# Binder substitutions against a Mumia polyketide cyclase/dehydrase/lipid transport protein

The target is a polyketide cyclase/dehydrase/lipid transport protein from Mumia, possibly a single domain of it.

Target sequence: MPLVDVVDQTYVAVGPERLRARLCDEVALAAVLGPGLAVRCFEDRGRRGKRWRLSGALDGTAEVWLEELAEGTVVHVFVQADPSRSPRSARARRRVEERYHQALSRWVTSVRDELDGSRPVGAAPVPRAGRAAPAPASGTGPERDSVAARSERAGGLDDQPDDE

Starting minibinder sequence: MSKIEKLKKKLFELFKEFLKDPSDEEVDEVYEELVSKVNSLADFIRYIQDNFNLDREDERYIIRKFKKAYKEIVEEEEK

Predicted structure:
């Protein structure tokens, strides 16, 4: 029975293709799991994710499974592995597993925040409806308080709608 | 009732599980906010995460319940 036995699930309102680009990256996974680790893909499932063999500091397997659900994806992370140096006490073993679990969870959550973190709750997709996103209310309006020279051209950000 | 309205009602019942001893006024306020702002599972999870401490078991539970509710609604629409 592996000492590290992680099962994690996170819902992300992003399609599996963009998530795969971030989460099925062997370099990224190795960085999350720590130094001294070789990560080798033994099954590539395309949009559904990947499975890897782990060797070195951890010996075992990892998987990212991207399950489409409604407008987004359930990201499943599985790790079943033994560290090369096994802790002796039950408490130390639980700490090792929890550390890996938290690192993997933070990784997936950071990807979620990168890809969908700026969308306000309840906002409609802007390009499909043609609706402009609500402008944030500015409690202070004087230009002198704006360090970034807001566009004198009356909202330089409005110069980006170039559907020619 | 539309698919969106059915989904909102099911998500509201799930959301009530995360309110801590709410007053009737708090329940009504959350319901009105949920109805006006939340149109998806992602919106629901984001709303809860923004306003409460949601642990991994809570998110797993919500995902499981949403999967069940979504499947039921989709299957009704396929008749």
């Amino acid at each position: 029975m592996p000492l590290v036995d992680v099962v994690d699930q996170t819902y992300v309102a992003v399609g599996p293709e963009r998530l795969r680009a971030r989460l099925c990256d062997e370099v990224a996974l190795a960085a999350v799991l720590g130094p001294g680790l070789a990560v080798r893909c033994f099954e590539d499932r395309g949009r559904r994710g990947k499975r890897w063999r782990l060797s070195g500091a951890l010996d075992g397997t990892a998987e990212v499974w991207l399950e489409e659900l409604a407008e987004g994806t359930v990201v499943h992370v599985f790790v079943q592995a033994d560290p090369s140096r096994s802790p002796r006490s039950a408490r130390a073993r639980r700490r090792v597993e929890e550390r890996y679990h938290q690192a993997l969870s933070r990784w997936v959550t950071s990807v979620r925040d990168e890809l969908d973190g700026s969308r306000p709750v309840g906002a409609a997709p802007v390009p499909r409806a043609g609706r402009a996103a609500p402008a944030p209310a500015s409690g202070t309006g004087p230009e002198r308080d704006s360090v970034a020279a807001r566009s004198e051209r009356a909202g330089g950000l409005d110069d980006q709608p170039d559907d020619e | 009732m539309s698919k969106i309205e059915k989904l909102k009602k099911k998500l509201f019942e799930l959301f009530k599980e995360f309110l801590k001893d709410p007053s009737d006024e708090e329940v009504d306020e959350v319901y009105e906010e949920l109805v006006s702002k939340v149109n998806s599972l992602a919106d629901f999870i984001r709303y809860i995460q923004d306003n409460f401490n949601l642990d991994r078991e809570d998110e797993r539970y919500i995902i499981r319940k949403f999967k069940k509710a979504y499947k039921e609604i989709v299957e009704e629409e396929e008749k």

All structures and binding outcomes described here come from computation, and none has been measured.

## Helix 4 and the loop at position 22

The binder carrying E59S is predicted to bind far more weakly than its parent, the best design so far, which here is the starting sequence. Glu59, in binder helix 4, only brushes the target's Gln9, Thr10, Tyr11 and Arg112, yet with serine there the complex has no reliable pose. Such light contacts explain little, although the lost negative charge near Arg112 or serine's lower helix propensity may contribute. Glu59 stays.

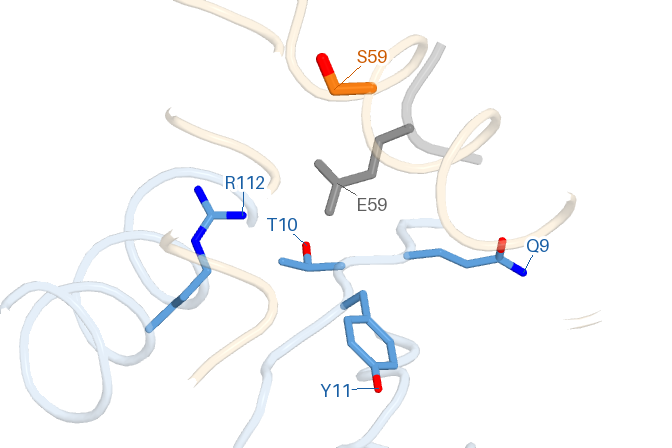
E59S beside target Gln9, Thr10, Tyr11 and Arg112, with the old side chain in gray, the new one in orange and target residues in blue. The close-ups each come from a single predicted structure, whose polar contacts are dashed; the text follows the consensus of the predictions, so the two can differ.

P22F merits attention because it greatly improves predicted binding. Pro22 lies in a binder loop and makes no lasting contact with the target, while Phe22 merely grazes target Arg131. The binder adopts a different pose, however, so the benefit may be indirect, perhaps arising from a loop freed of proline's backbone constraint. This mutant becomes the parent.

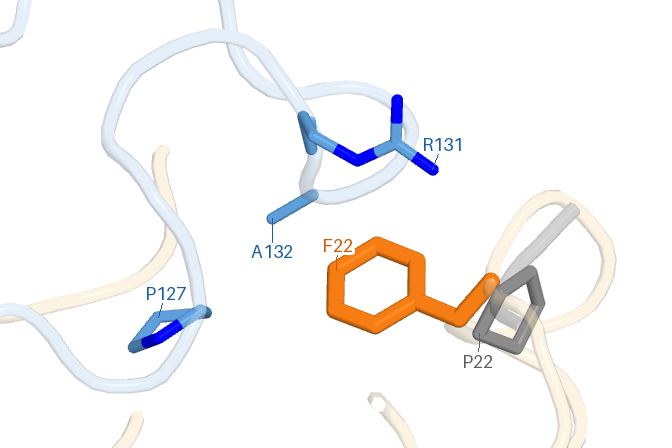
P22F with target Pro127, Arg131 and Ala132.

The modelled effect of R60M is to weaken binding. Arg60, in binder helix 4, rests against target Gln9, and methionine rests against both Asp8 and Gln9. As the pose shifts, binder Ser40 gains a hydrogen bond to target Glu71, binder Glu59 a salt bridge to target Arg112, and binder Lys67 packing against target Glu67. Binder Arg56 loses its hydrogen bond to the Gln9 backbone. Added contacts thus do not guarantee improvement, and arginine's charge may suit the neighborhood of the acidic Asp8 better. Arg60 is retained.

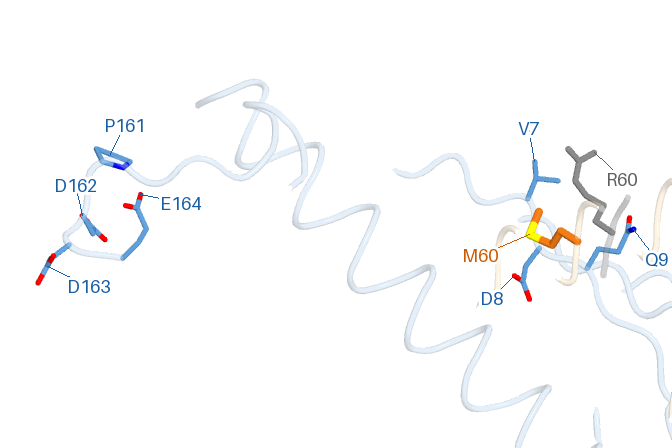
R60M with target Val7, Asp8 and Gln9 and the stretch from Pro161 to Glu164.

## The rim of the interface

With D50Q, the binder is expected to fall far short of the parent in affinity. Asp50, in binder helix 3, lightly touches target Pro120 and Val121, and glutamine is similarly tentative against Arg119 and Val121. In the shifted pose, binder Arg46 gains packing and a hydrogen bond at the backbone of target Gly117. Binder Gln49 loses its hydrogen bond to target Thr10, while binder Arg56 gains one there but gives up its packing on Thr10 and its bond to Thr109. A short acidic side chain may help hold the parent's arrangement, and Asp50 is kept.

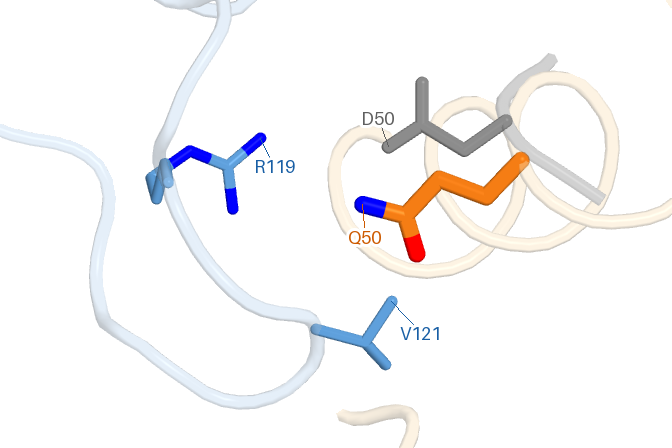
D50Q with target Arg119 and Val121.

E57S is of interest because it severely impairs computed binding. Neither glutamate nor serine at this position in binder helix 4 touches the target consistently, so contacts cannot account for the loss or for the different pose that accompanies it. Serine may make the helix less stable. The parent is unchanged.

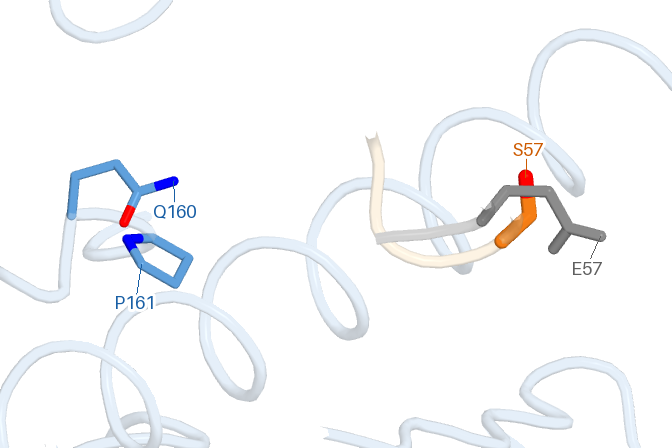
E57S with target Gln160 and Pro161.

What F22W does to predicted binding is weaken it sharply. The glancing contact between binder Phe22 and target Arg131 disappears, tryptophan finds no regular partner, and the pose shifts. Since tryptophan also leaves the loop free of proline, that freedom cannot by itself explain the earlier gain. Something more particular to phenylalanine, perhaps its size, seems to matter, and it remains in place.

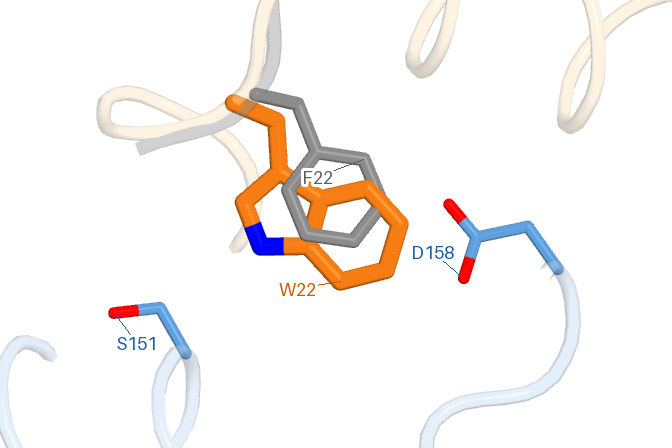
F22W with target Ser151 and Asp158.

## Arg56 and the nearby end of helix 3

The mutant bearing R56N is predicted to underperform the parent by a wide margin. Arg56, in binder helix 4, forms a salt bridge with target Asp8, packs against Thr10 and Ser105, and hydrogen bonds to Ser105, Thr109 and the Gln9 backbone. It thereby links a target strand to a target helix. With asparagine, no trustworthy pose emerges, probably because a short, neutral amide can neither span that distance nor pair with the acid. Arg56 is preserved.

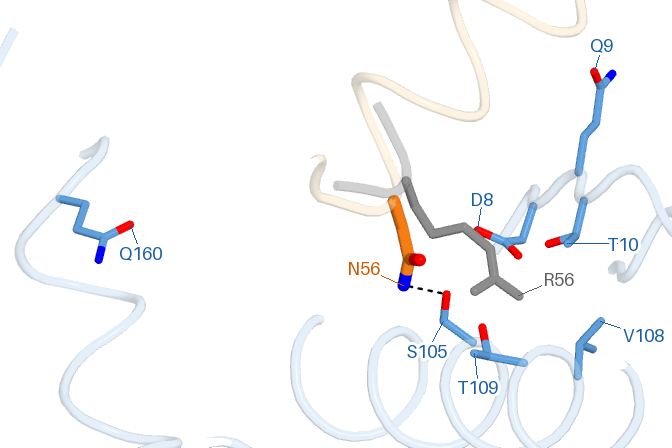
R56N with target Asp8, Gln9, Thr10, Ser105, Val108 and Thr109.

N51Y deserves a look, since it greatly reduces modelled affinity. Asn51, in binder helix 3, skims target Ala124, Pro125 and Pro127, whereas tyrosine skims only Pro134. The pose moves, and binder Arg56 loses its bond to the backbone of target Gln9. The large ring apparently finds no pocket in this proline-rich stretch, though such faint contacts leave the cause uncertain. The substitution is dropped.

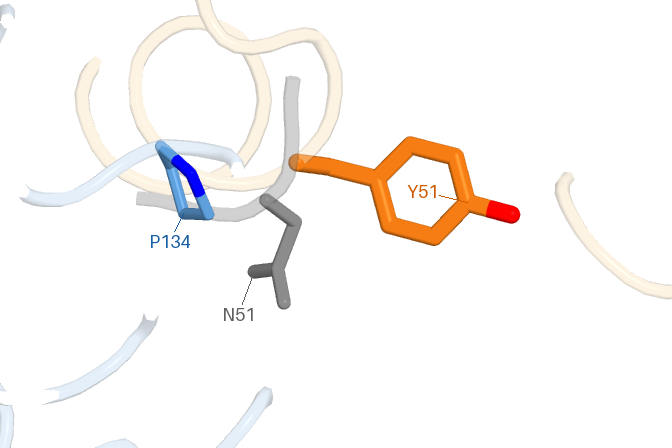
N51Y with target Pro134.

## Helix 3 and the fold behind it

The computed effect of L41K is a drastic weakening of binding. Leu41, in binder helix 3, lies against target Leu69 and Ala70, and the lysine mutant cannot be placed on the target with confidence. The likely reason is that this nonpolar patch rewards hydrophobic packing and makes a charged amine costly to bury. The parent keeps its leucine.

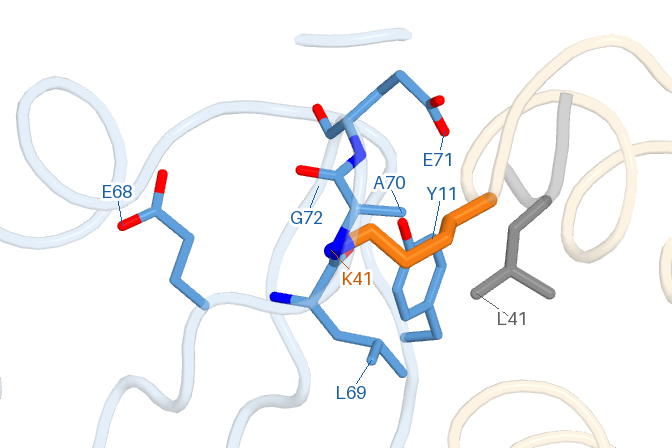
L41K with target Tyr11 and the segment from Glu68 to Gly72.

Carrying F18P, the binder is expected to be far inferior to the parent in binding. Position 18 belongs to binder helix 1 and has no persistent target contact as either residue. The pose shifts, giving binder Arg46 a hydrogen bond to the backbone of target Arg119 and costing binder Arg56 its bond to the Gln9 backbone. Proline lacks the amide hydrogen needed within a helix, so damage to the binder's own fold is a plausible cause. Phe18 stays.

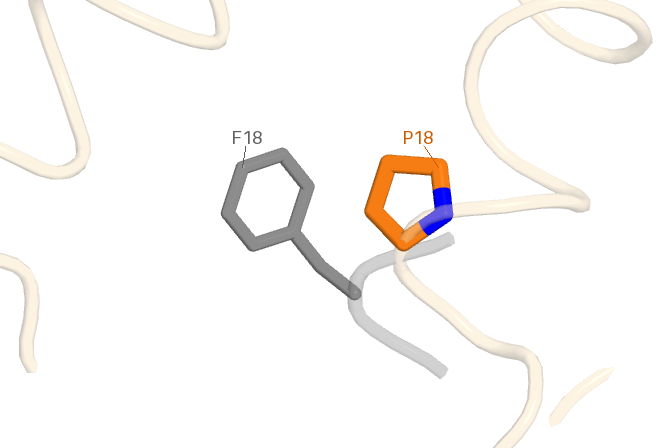
F18P, with no target residue near enough to be drawn.

D50M is notable because it strongly impairs predicted binding. In place of binder Asp50's light touch on target Pro120 and Val121, methionine leaves the complex without a dependable pose. Both replacements tried here, one polar and one hydrophobic, lengthen the side chain and remove its charge. Either change could be responsible, so the parent's aspartate is retained without a firm explanation.

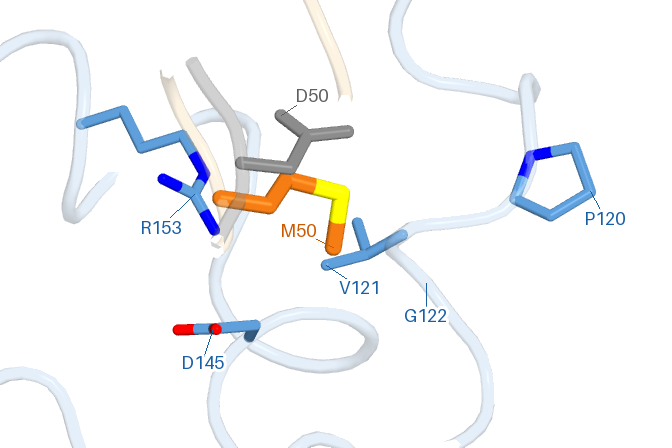
D50M with target Pro120, Val121, Gly122, Asp145 and Arg153.

What R46Y does to modelled binding is weaken it greatly. Arg46, in binder helix 3, forms a salt bridge with target Asp116 and a hydrogen bond to its backbone, and packs against Arg119 despite their like charges. Tyrosine would relieve that repulsion, but yields no well-defined pose. The pairing with Asp116 appears to be worth more than the repulsion costs, and Arg46 remains.

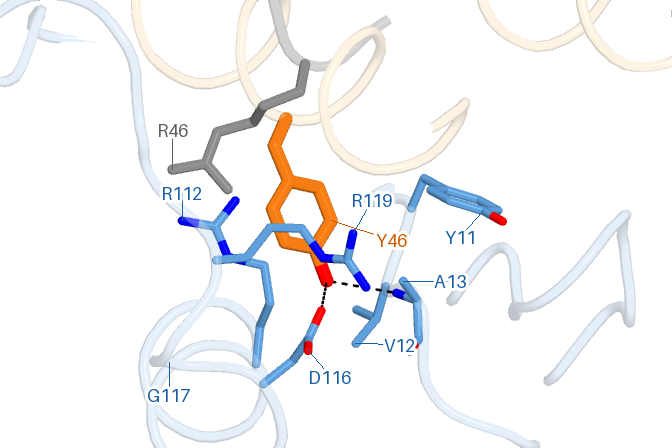
R46Y with target Tyr11, Ala13, Arg112, Asp116, Gly117 and Arg119.

## The Tyr11 patch and its surroundings

The binder carrying L41F is predicted to outperform the parent in binding the target. Binder Phe41 keeps leucine's packing on target Leu69 and Ala70 and also reaches Tyr11. Taken with the lysine result, this suggests a site that favors a broad hydrophobic side chain. The pose shifts and binder Arg56 again loses its bond to the backbone of target Gln9, so that bond seems dispensable and is unlikely to explain the earlier losses alone. This mutant, with both P22F and L41F, becomes the parent.

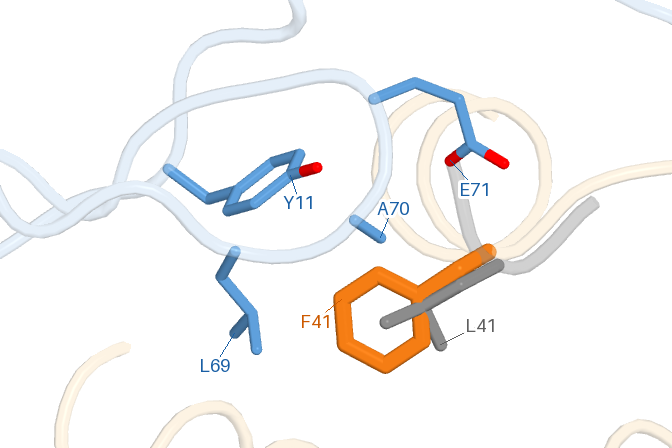
L41F with target Tyr11, Leu69, Ala70 and Glu71.

I45V is worth examining because it leaves computed binding about where it was. Isoleucine and valine at this position in binder helix 3 both pack against target Tyr11, although the pose shifts. Isoleucine's extra carbon apparently adds little. With no clear gain, the parent keeps Ile45.

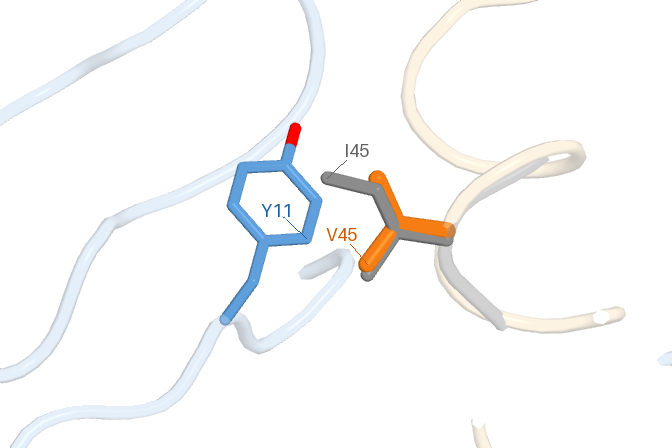
I45V with target Tyr11.

The expected effect of R60M, now made in the Phe41 parent, is to weaken binding severely. Binder Arg60 here packs against target Val7 and Gln9, while methionine reaches only Gln9. The pose moves, and binder Ala42 loses its packing on target Tyr11 and Ala13. Methionine is disfavored in both backgrounds, which suggests that arginine's length or charge helps to seat the binder along this strand. Arg60 is again kept.

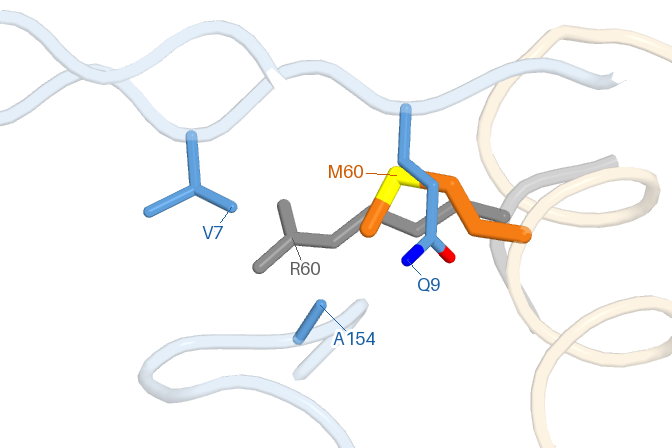
R60M with target Val7, Gln9 and Ala154.

With N53G, the binder is predicted to bind less well than the parent. Neither residue at this binder loop position maintains contact with the target, so the interface offers no direct explanation. Glycine may loosen the connection between helices 3 and 4, which would be consistent with the shifted pose. Asn53 is retained.

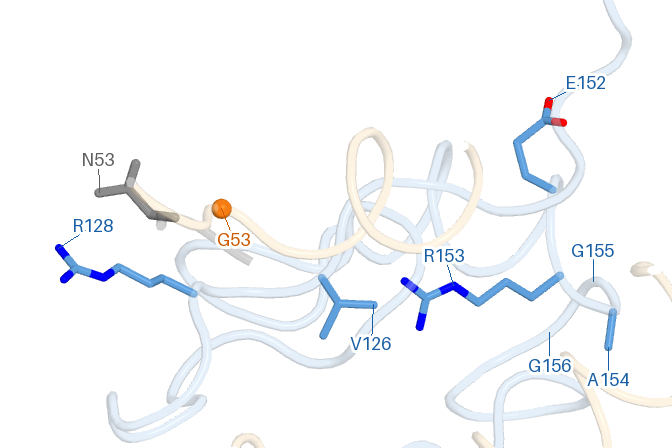
N53G with target Val126, Arg128 and the stretch from Glu152 to Gly156.

## The assembled interface

The best design overall carries P22F and L41F. It is predicted to bind far better than the starting design, and its interface is modelled with confidence.

Final sequence: MSKIEKLKKKLFELFKEFLKDFSDEEVDEVYEELVSKVNSFADFIRYIQDNFNLDREDERYIIRKFKKAYKEIVEEEEK

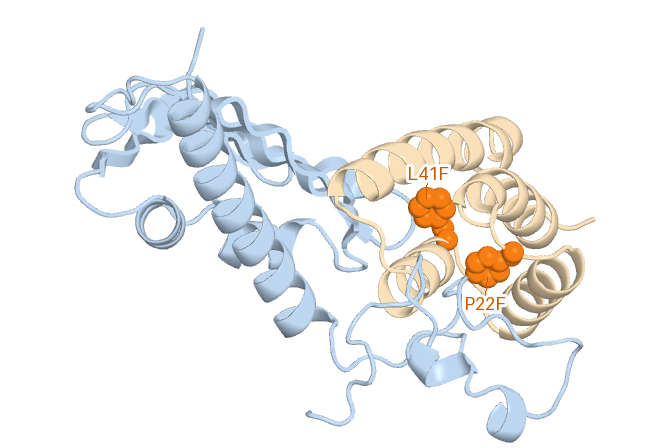
The whole final complex, with the target in pale blue, the binder in pale orange and the side chains that differ from the start as orange spheres.

## What the target wants from a binder

The predictions favor hydrophobic side chains from binder helices 3 and 4 over the target's Tyr11, Leu69, Ala70 and Val74. Phenylalanine is the best residue tried at position 41, and either isoleucine or valine serves at 45. Binder Ala42, Ile63 and Tyr70 complete this packing, though none was varied.

Around that patch, the predictions favor long, positively charged side chains: binder Arg46 against target Asp116, Arg56 against Asp8, Ser105 and Thr109, and Arg60 along Val7 and Gln9. Glutamate is preferred to serine at binder position 59, where it ends up hydrogen bonded to target Thr10. Further links, not tested by substitution, join binder Asp43 to target Arg119, binder Gln49 to target Thr10 and Tyr11, and binder Lys67 to target Glu67.

The models argue against lysine at position 41, uncharged replacements for those arginines, and proline at position 18 in helix 1. They also favor keeping binder Phe22, Asp50, Asn51, Asn53 and Glu57, which scarcely meet the target but where every replacement tried lowers predicted binding.